# Mutating a helical minibinder against a Chromobacterium DUF3016 protein

A tyrosine on a loop marked this site on the DUF3016 domain-containing protein from Chromobacterium. Nearby lay β-strands rich in arginine and helices bearing methionine and leucine. The binder was a helical miniprotein of 65 residues.

Target sequence: MRVISWLCLSLAFCAGARAAENEQVQGQGGRVLHYSSTQVRVEPSAEEMRRYLQVRDLRLEGASAAEALQAGKQALEKMGYGRVDVDPEYGVIRAEKDEVLISQARQVLRGLLKLKFPLPGKPDHQTTELLLTLRPGGQARQLMLRAQIRQTIWDSNGNSRTLLCSDQAYYRQFYDQLAAMLEGRG

Starting binder sequence: MRKLLERLSDRDLAEYYREAEWLVDFAMMPSGGNGASERILKKALKLYDEIQDVFIRRVFRRRRR

Backbone model:
């Protein structure tokens, strides 16, 4: 626990590093939009972050970590994630799904990007990444699950914008599927 | 920052990951977000993202392949 103080102090030192903002483009000021970075991780707004915090966690009772990891893997595979990696030692699942952008993905992109970080080129494909982490809930059959969904939108020129998903529907769909796997398989 | 994180042991990295999660949670506690609070949140998120990227990459690179 002594290390916590040094991490917090490191953050305070980073508060003075304003020069790094050149890589974090903000679409303000009415200028012509010029993006110098090809791959940008978009910072969520405070409202987007609050929404994410309300939907990211699930308290799970009556399942072991191994059962939850297996159910999570199966849920993601059923949802079309093509690459589902599981690490039982740290209680982590990482999954990726690649999709060619069609009209439905463009609706999401228009809503999320038009305010701050438009792509220079035409959006072309999307990668969705889901990260699931498990924590003990304090009792042998209690778990705290935390999901994080990120969507990377690529244009045809290789530029990208990565967004933290705050849409409740995506998280509930995953957690509903995970719960169905637990009930159907034990 | 990434170079320093990649030199940490797995245990230290996992601990920093947990501390970064706490820091983000702490930065989000005030609801009224003034400029100073927003700056702290942005820094916490950036630090959290870097730690998460290194930790997750290491976990899945060292195992099961």
């Amino acid at each position: 626990m002594r290390v916590i103080s040094w991490l917090c102090l490191s953050l305070a030192f980073c508060a003075g590093a304003r020069a790094a903002e050149n890589e974090q483009v903000q679409g303000q000021g009415g200028r012509v939009l010029h993006y110098s970075s090809t791959q940008v991780r978009v910072e969520p707004s405070a409202e987007e972050m609050r929404r994410y915090l309300q939907v990211r966690d699930l308290r799970l009772e009556g399942a072991s970590a191994a059962e939850a990891l297996q159910a999570g893997k199966q849920a993601l595979e059923k949802m079309g994630y093509g690459r589902v990696d599981v690490d039982p030692e740290y209680g982590v699942i990482r999954a990726e799904k690649d999709e060619v952008l069609i009209s439905q993905a463009r609706q999401v992109l228009r809503g999320l990007l038009k305010l701050k970080f438009p792509l220079p080129g035409k959006p072309d494909h999307q990668t969705t990444e889901l990260l699931l982490t498990l924590r003990p809930g304090g009792q042998a059959r209690q778990l705290m699950l935390r999901a994080q969904i990120r969507q990377t939108i690529w244009d045809s020129n290789g530029n990208s914008r990565t967004l933290l998903c705050s849409d409740q529907a995506y998280y509930r769909q995953f957690y509903d599927q995970l719960a169905a796997m637990l009930e159907g398989r034990g | 920052m990434r170079k320093l994180l990649e030199r940490l042991s797995d245990r230290d990295l996992a601990e920093y990951y947990r501390e970064a999660e706490w820091l983000v949670d702490f930065a989000m506690m005030p609801s009224g977000g003034n400029g100073a609070s927003e700056r702290i949140l942005k820094k916490a998120l950036k630090l959290y993202d870097e730690i998460q990227d290194v930790f997750i990459r290491r976990v899945f690179r060292r195992r099961r392949r």

All structures and outcomes described here came from computational prediction, and none was measured. Every mutation was made in the binder, and each variant was built on and compared with the incumbent, the best design up to that point.

## 1. Glu19Lys, Ile51Met, Phe60Tyr and Arg63Gln

Glu19, in the binder's second helix, lay against target Ile4. In the third helix, Ile51 had no stable partner, while Phe60 covered target Asp85, Val86, Asp87, Val92, Ile93 and Arg94. Loop residue Arg63 grazed target Asp87.

Predicted binding was weaker, and the starting design remained the incumbent. The variant could not be placed reliably on the target, so no contact could explain the loss.

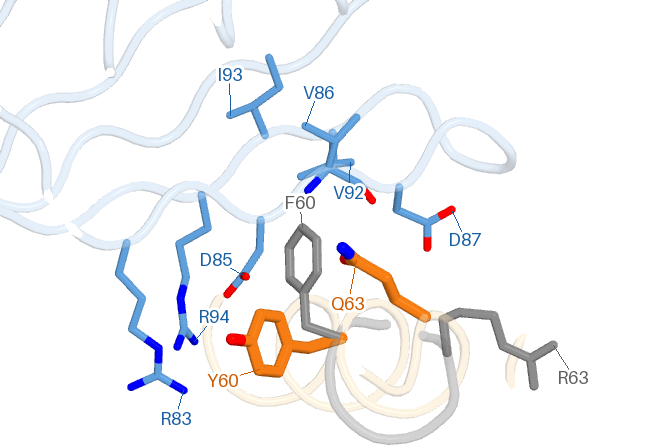
Phe60Tyr and Arg63Gln overlaid on the earlier design's pose near target Asp85, Asp87, Val92 and Arg94, with old side chains gray, new ones orange and target residues blue. Here and below, any dashes link polar atoms that lie close in one sampled model; the text goes by what most predictions agree on, which may be fewer bonds.

## 2. Leu45Trp

Leu45, in the third helix, rested on target Pro44 and Met49.

The variant came out far ahead in the prediction and became the incumbent. Tryptophan kept both partners and also reached target Tyr52 and Leu164. The binder shifted, and its Leu41 replaced its Met28 against target Met49. The broad indole ring probably filled a hydrophobic patch that leucine had only partly covered.

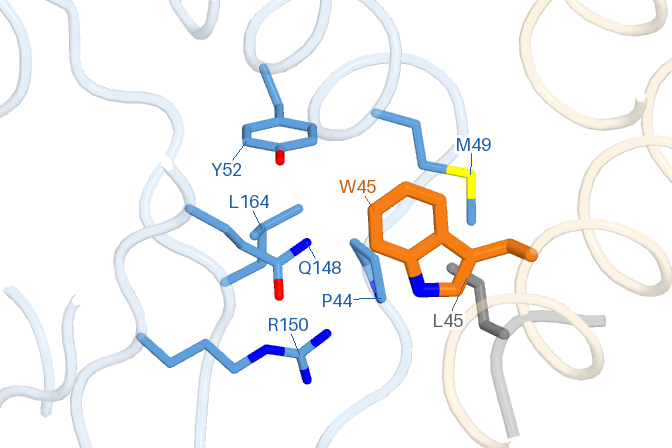
Leu45Trp with target Pro44, Met49, Tyr52 and Leu164.

## 3. Asp25Thr

Asp25, in the second helix, formed a salt bridge with target Arg56.

The mutation was predicted to be damaging and was dropped. Threonine hydrogen-bonded to the same arginine, and a shift returned binder Met28 to target Met49. A neutral hydroxyl was apparently a poor substitute for a carboxylate beside this positive charge.

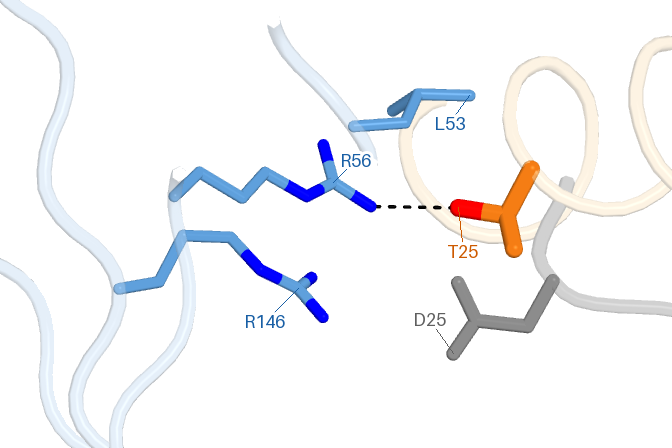
Asp25Thr with target Leu53, Arg56 and Arg146.

## 4. Ala14Glu and Lys46Gln

Ala14, in the second helix, sat against target Tyr90. Lys46, in the third, had no lasting contact.

This pair fell behind the incumbent in the prediction. Glu14 still touched Tyr90, Gln46 gained a hydrogen bond to target Glu43, and binder Met28 regained target Met49. These contacts did not explain the loss, although crowding the tyrosine with a carboxylate or removing a positive charge near Glu43 might have been costly.

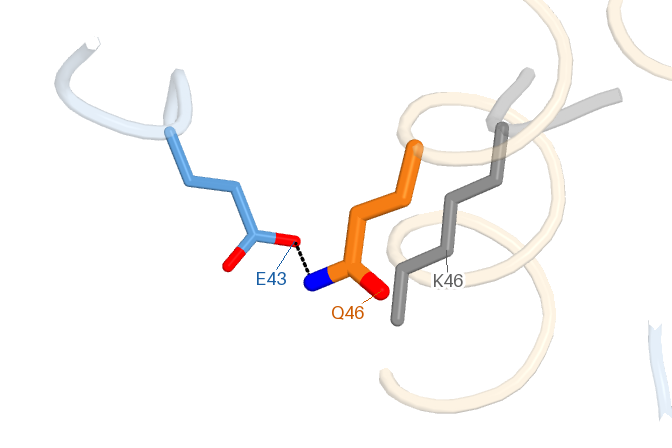
Lys46Gln with target Glu43.

## 5. Ala20His and Asp49Gln

Ala20, in the second helix, made no consistent contact. Asp49, in the third, formed salt bridges with target Arg41 and Arg150.

Predicted binding weakened, and neither mutation was kept. His20 found no partner, and Gln49 only brushed target Arg41, Gln148 and Arg150. In the shifted complex, binder Asp53 paired with Arg150. The lost salt bridges may have mattered, but histidine could equally have disturbed the binder's own packing.

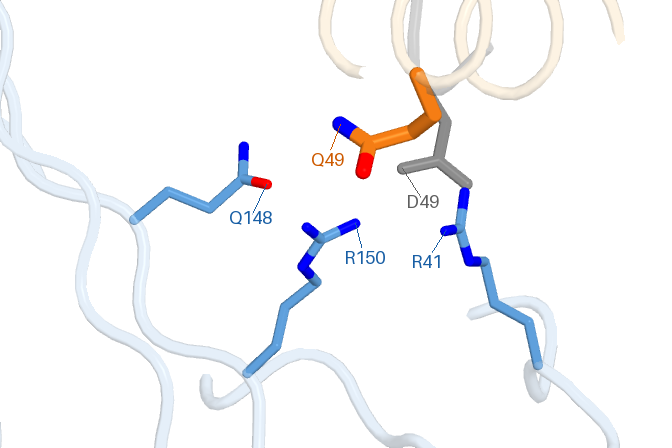
Asp49Gln with target Arg41, Gln148 and Arg150.

## 6. Leu47Phe and Phe60Leu

In the third helix, Leu47 lightly touched target Leu9 and Ala12, while Phe60 lay across the target strands bearing Asp85 to Asp87 and Val92 to Arg94.

The prediction put this variant far behind, and it was discarded. Phe47 met target Phe13, but Leu60 retained only target Asp85 and Arg94. The binder moved, bringing its Arg64 into a salt bridge with Asp85 but also close to the like-charged target Arg83. Losing the flat ring's coverage of the strands was a plausible cause, though it was not tested alone.

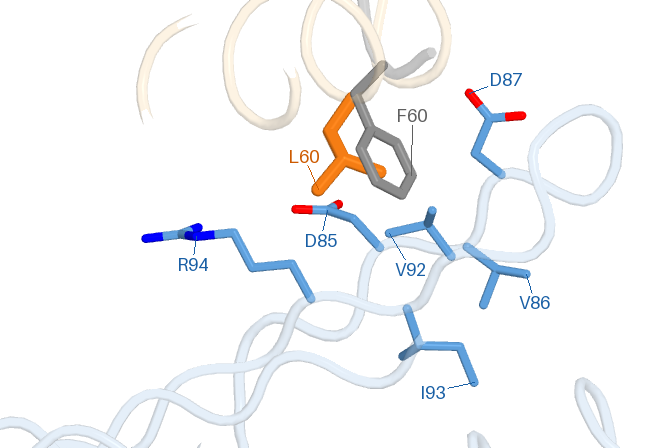
Phe60Leu with target Asp85, Val86, Asp87, Val92, Ile93 and Arg94.

## 7. Glu21Arg and Glu38Ile

Glu21, in the second helix, formed salt bridges with target Arg135 and Arg146. Glu38, in the third, leaned on target Ala46.

Together the mutations were predicted to be severely damaging, and the incumbent stood. No dependable binding arrangement emerged. Placing an arginine against target arginines would be expected to turn attraction into repulsion, although Glu38Ile may have contributed.

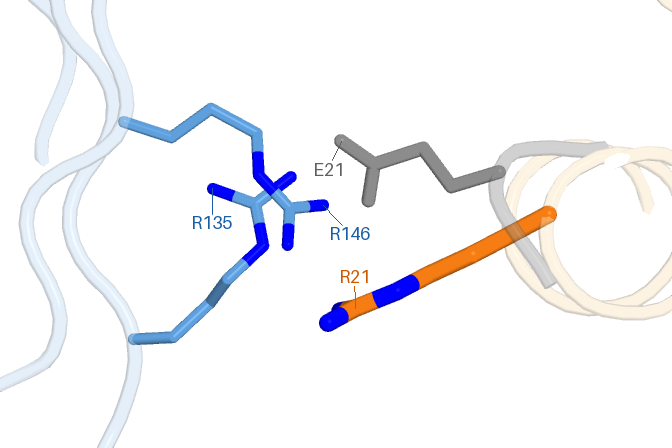
Glu21Arg overlaid on the earlier design's pose, with target Arg135 and Arg146.

## 8. Asp10Val and Arg18Trp

Both positions lay in the second helix. Asp10 made glancing contact with target Tyr90, and Arg18 sat near the like charge of target Arg135.

Predicted binding was stronger, and this variant became the incumbent. Val10 settled against Tyr90 and Trp18 against Arg135, while a shift gave binder Arg11 a backbone hydrogen bond with Tyr90. Valine likely suited the aromatic ring better than aspartate, and tryptophan replaced a repulsion with a surface that arginine can lie against. Their separate contributions were unresolved.

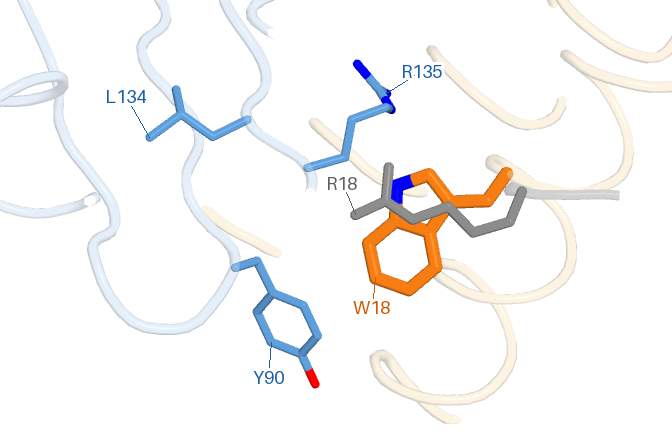
Arg18Trp with target Tyr90, Leu134 and Arg135.

## 9. Tyr17Phe and Met28Val

In the second helix, Tyr17 skimmed target Leu131, Thr133 and Arg135. Met28 lay against target Met49, Arg50 and Leu53.

The pair was predicted to be tolerated, without displacing the incumbent. Phe17 stayed peripheral, and Val28 kept Arg50 and Leu53 while adding a backbone hydrogen bond with Arg50. As the binder shifted, its Gln52 lost hydrogen bonds to target Gln148 and Arg150. Gains and losses may have cancelled.

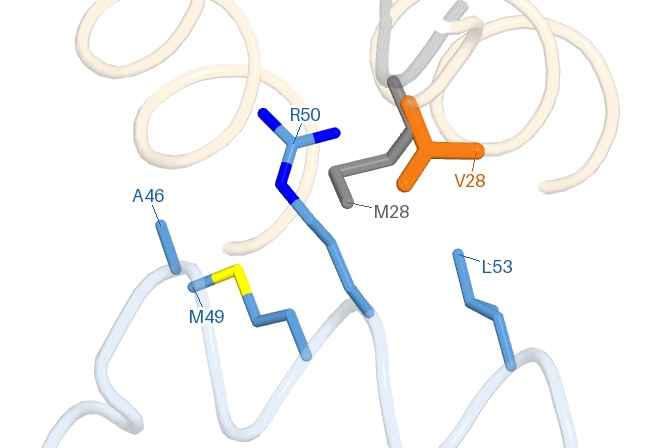
Met28Val with target Ala46, Met49, Arg50 and Leu53.

## 10. Lys42Glu and Trp45Gln

In the third helix, Lys42 lay along target Glu43, and Trp45 covered target Pro44, Met49, Tyr52 and Leu164.

The variant came out behind in the prediction and was set aside. Gln45 held only Met49, and Glu42 faced the like charge of Glu43. The binder moved and gained salt bridges elsewhere, but its Leu41 left target Ala46 and Met49. Uncovering the hydrophobic patch was the likely cost, perhaps compounded by repulsion.

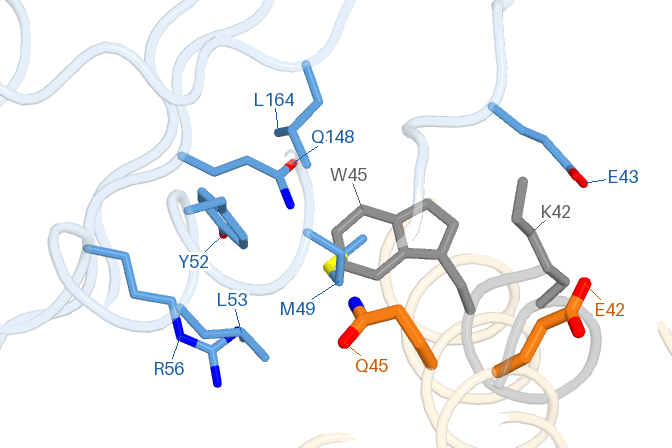
Trp45Gln and Lys42Glu with target Glu43, Met49, Tyr52 and Leu164.

## 11. Arg11Trp, Glu15Tyr, Val59Lys and Phe60Gln

In the second helix, Arg11 made a backbone hydrogen bond with target Tyr90, and Glu15 had no regular partner. In the third, Val59 touched target Asp87, and Phe60 spanned the target strands around Val86 and Val92.

Predicted binding was much weaker, and the mutations were dropped. The complex was too uncertain for contacts to be read. Making positions 59 and 60 polar may have removed important packing, but no single mutation could be blamed.

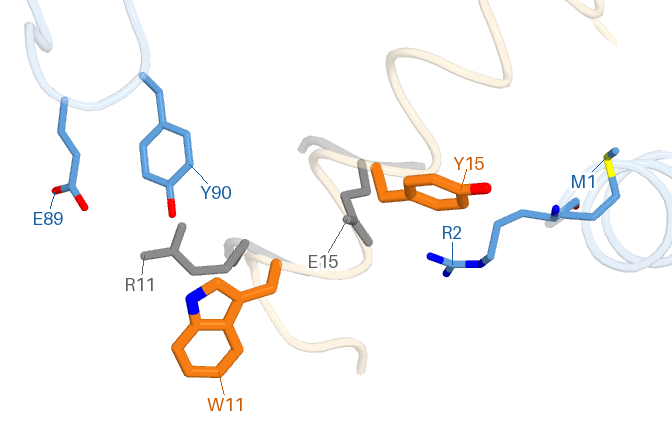
Arg11Trp and Glu15Tyr overlaid on the earlier design's pose, with target Met1, Arg2, Glu89 and Tyr90.

## 12. Leu47Ser and Gln52Phe

In the third helix, Leu47 just reached target Trp6. Gln52 rested on target Leu131 and hydrogen-bonded to target Gln148 and Arg150.

This combination was predicted to be strongly damaging and was not retained. Ser47 touched target Ser10, while Phe52 kept the glutamine's neighbors without its hydrogen bonds. Binder Asp53 gained salt bridges, and binder Arg11 lost its bond with target Tyr90. A ring may have suited these polar neighbors poorly, or the binder's fold may have depended on Leu47.

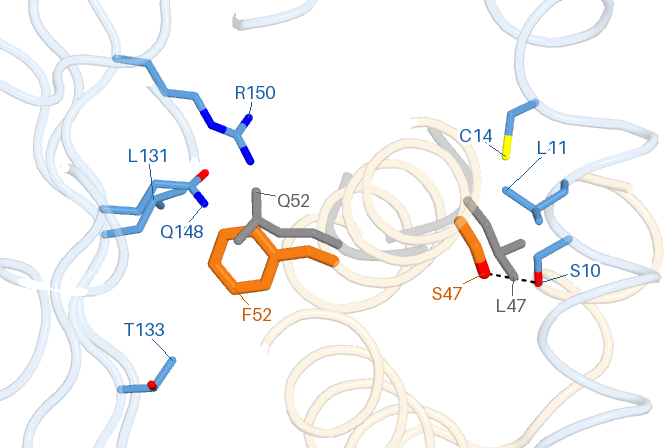
Gln52Phe and Leu47Ser with target Ser10, Leu131, Gln148 and Arg150.

## 13. Glu15Arg

Glu15, in the second helix, had no persistent contact with the target.

Predicted binding was essentially unchanged, so the incumbent stayed. Arg15 grazed target Val3, which binder Glu19 now also touched. The position probably lay too far toward the rim for its charge to matter.

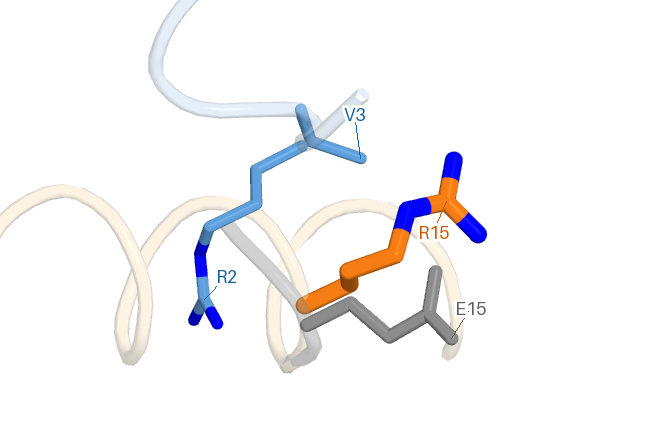
Glu15Arg with target Arg2 and Val3.

## 14. Arg11Glu, Lys42Ile, Trp45Met and Phe55Tyr

Arg11 had its backbone bond with target Tyr90, Lys42 touched target Glu43, and Trp45 filled the hydrophobic patch. Phe55, in the third helix, pressed against target Tyr90 and Val92.

The prediction placed the variant behind the incumbent. Glu11 and Ile42 kept their predecessors' partners, but Met45 reached only target Met49, and Tyr55 loosened from Tyr90 and Val92. A shift also broke the salt bridge between binder Asp25 and target Arg56. Thinner packing at positions 45 and 55 probably outweighed new contacts with target Thr133.

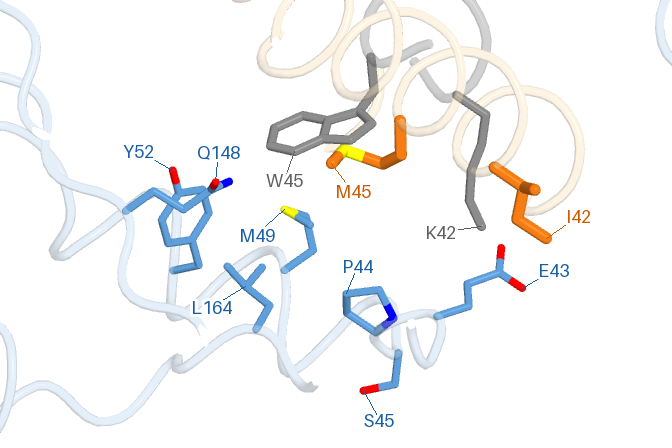
Trp45Met and Lys42Ile with target Glu43, Pro44, Met49, Tyr52 and Leu164.

## 15. Asp49Met and Arg63Leu

Asp49 paired with target Arg41 and Arg150, and loop residue Arg63 with target Asp87.

The mutations were predicted to be tolerated and were not carried forward. Met49 merely brushed target Gln148 and Arg150, while Leu63 lay against Asp87. Binder Asp53 took up Arg41, which may have compensated. The salt bridges of Asp49 thus appeared dispensable here, suggesting that their loss did not fully explain variant 5.

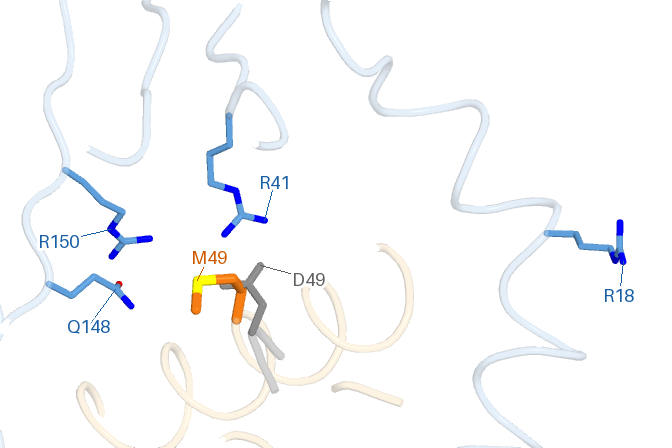
Asp49Met with target Arg41, Gln148 and Arg150.

## 16. Met28Ala, Ala44Phe, Ile56Val and Val59Leu

Met28 lay against target Met49, Arg50 and Leu53. In the third helix, Ala44 had no stable partner, Ile56 touched target Leu131, and Val59 touched target Asp87.

The set was predicted to be advantageous and became the incumbent. Ala28 made a backbone hydrogen bond with Arg50, and a shift brought binder Val24 onto Leu53. Val56 added target Arg94, Leu59 added target Tyr90 and Val92, and Phe44 found no steady contact. Redistributing bulk probably improved the fit, though no mutation could be credited alone.

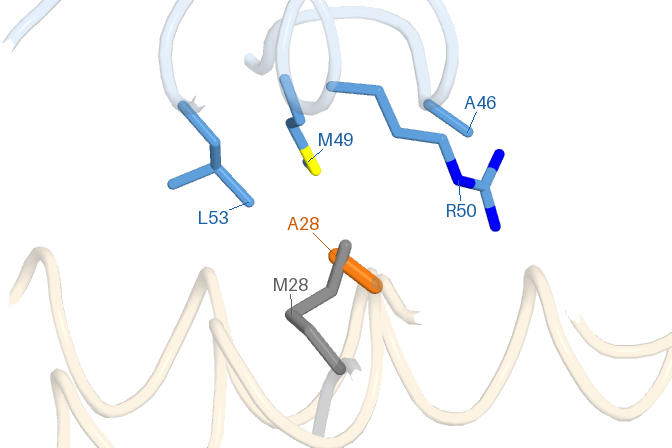
Met28Ala with target Ala46, Met49, Arg50 and Leu53.

## 17. Lys42Ala

Lys42, in the third helix, still lay along target Glu43.

The variant came out level in the prediction, and lysine was kept. Ala42 only skimmed target Glu43 and Met49, and binder Val24 left target Leu53. The lysine apparently contributed little, which pointed toward position 45 as a likelier source of the losses in variants 10 and 14.

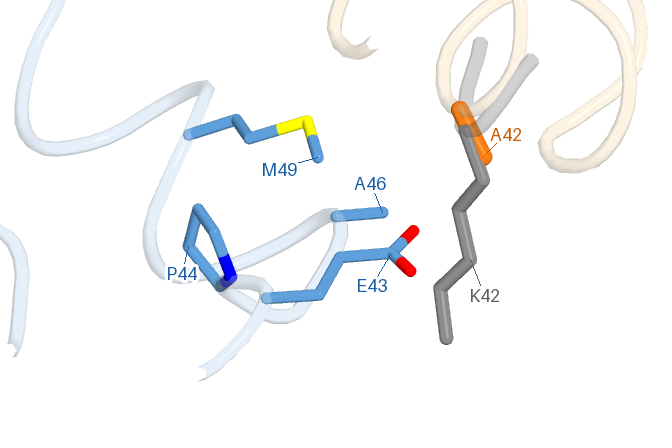
Lys42Ala with target Glu43, Pro44, Ala46 and Met49.

## The resulting design

Variant 16 was the best overall, far ahead of the starting design in the prediction and with a confidently modelled interface. It carried Asp10Val, Arg18Trp, Met28Ala, Ala44Phe, Leu45Trp, Ile56Val and Val59Leu.

Final binder sequence: MRKLLERLSVRDLAEYYWEAEWLVDFAAMPSGGNGASERILKKFWKLYDEIQDVFVRRLFRRRRR

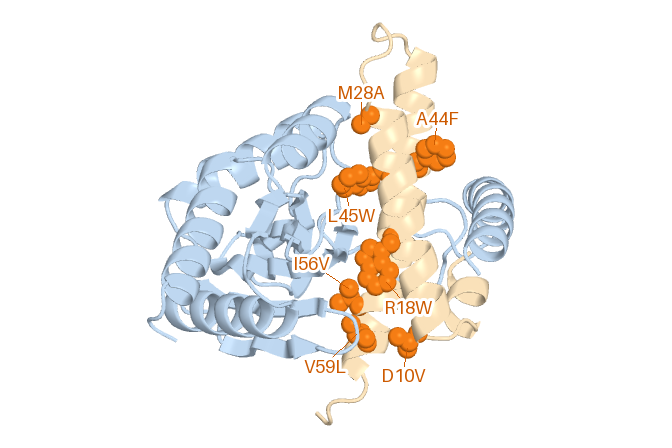
The final complex, with the target pale blue, the binder pale orange and side chains that differ from the start as orange spheres.

## What the predictions favored

The clearest preference was for tryptophan at binder position 45, covering target Pro44, Met49, Tyr52 and Leu164. Around target Tyr90 and the adjoining strands, the predictions favored nonpolar side chains at binder positions 10, 14, 55, 56, 59 and 60. Every variant that replaced Phe60 or Leu47 fell behind, though always with other mutations present.

The target's arginines appeared to call for acidic partners, with binder Asp25 facing Arg56 and, on less direct evidence, binder Glu21 facing Arg135 and Arg146. A hydrogen-bonding glutamine at binder position 52 seemed suited to target Gln148. Binder positions 15, 28 and 42 allowed more freedom.

The predictions argued against shrinking the aromatic side chains at binder positions 45 and 60, neutralizing binder Asp25, or placing positive charge beside target Arg135 and Arg146.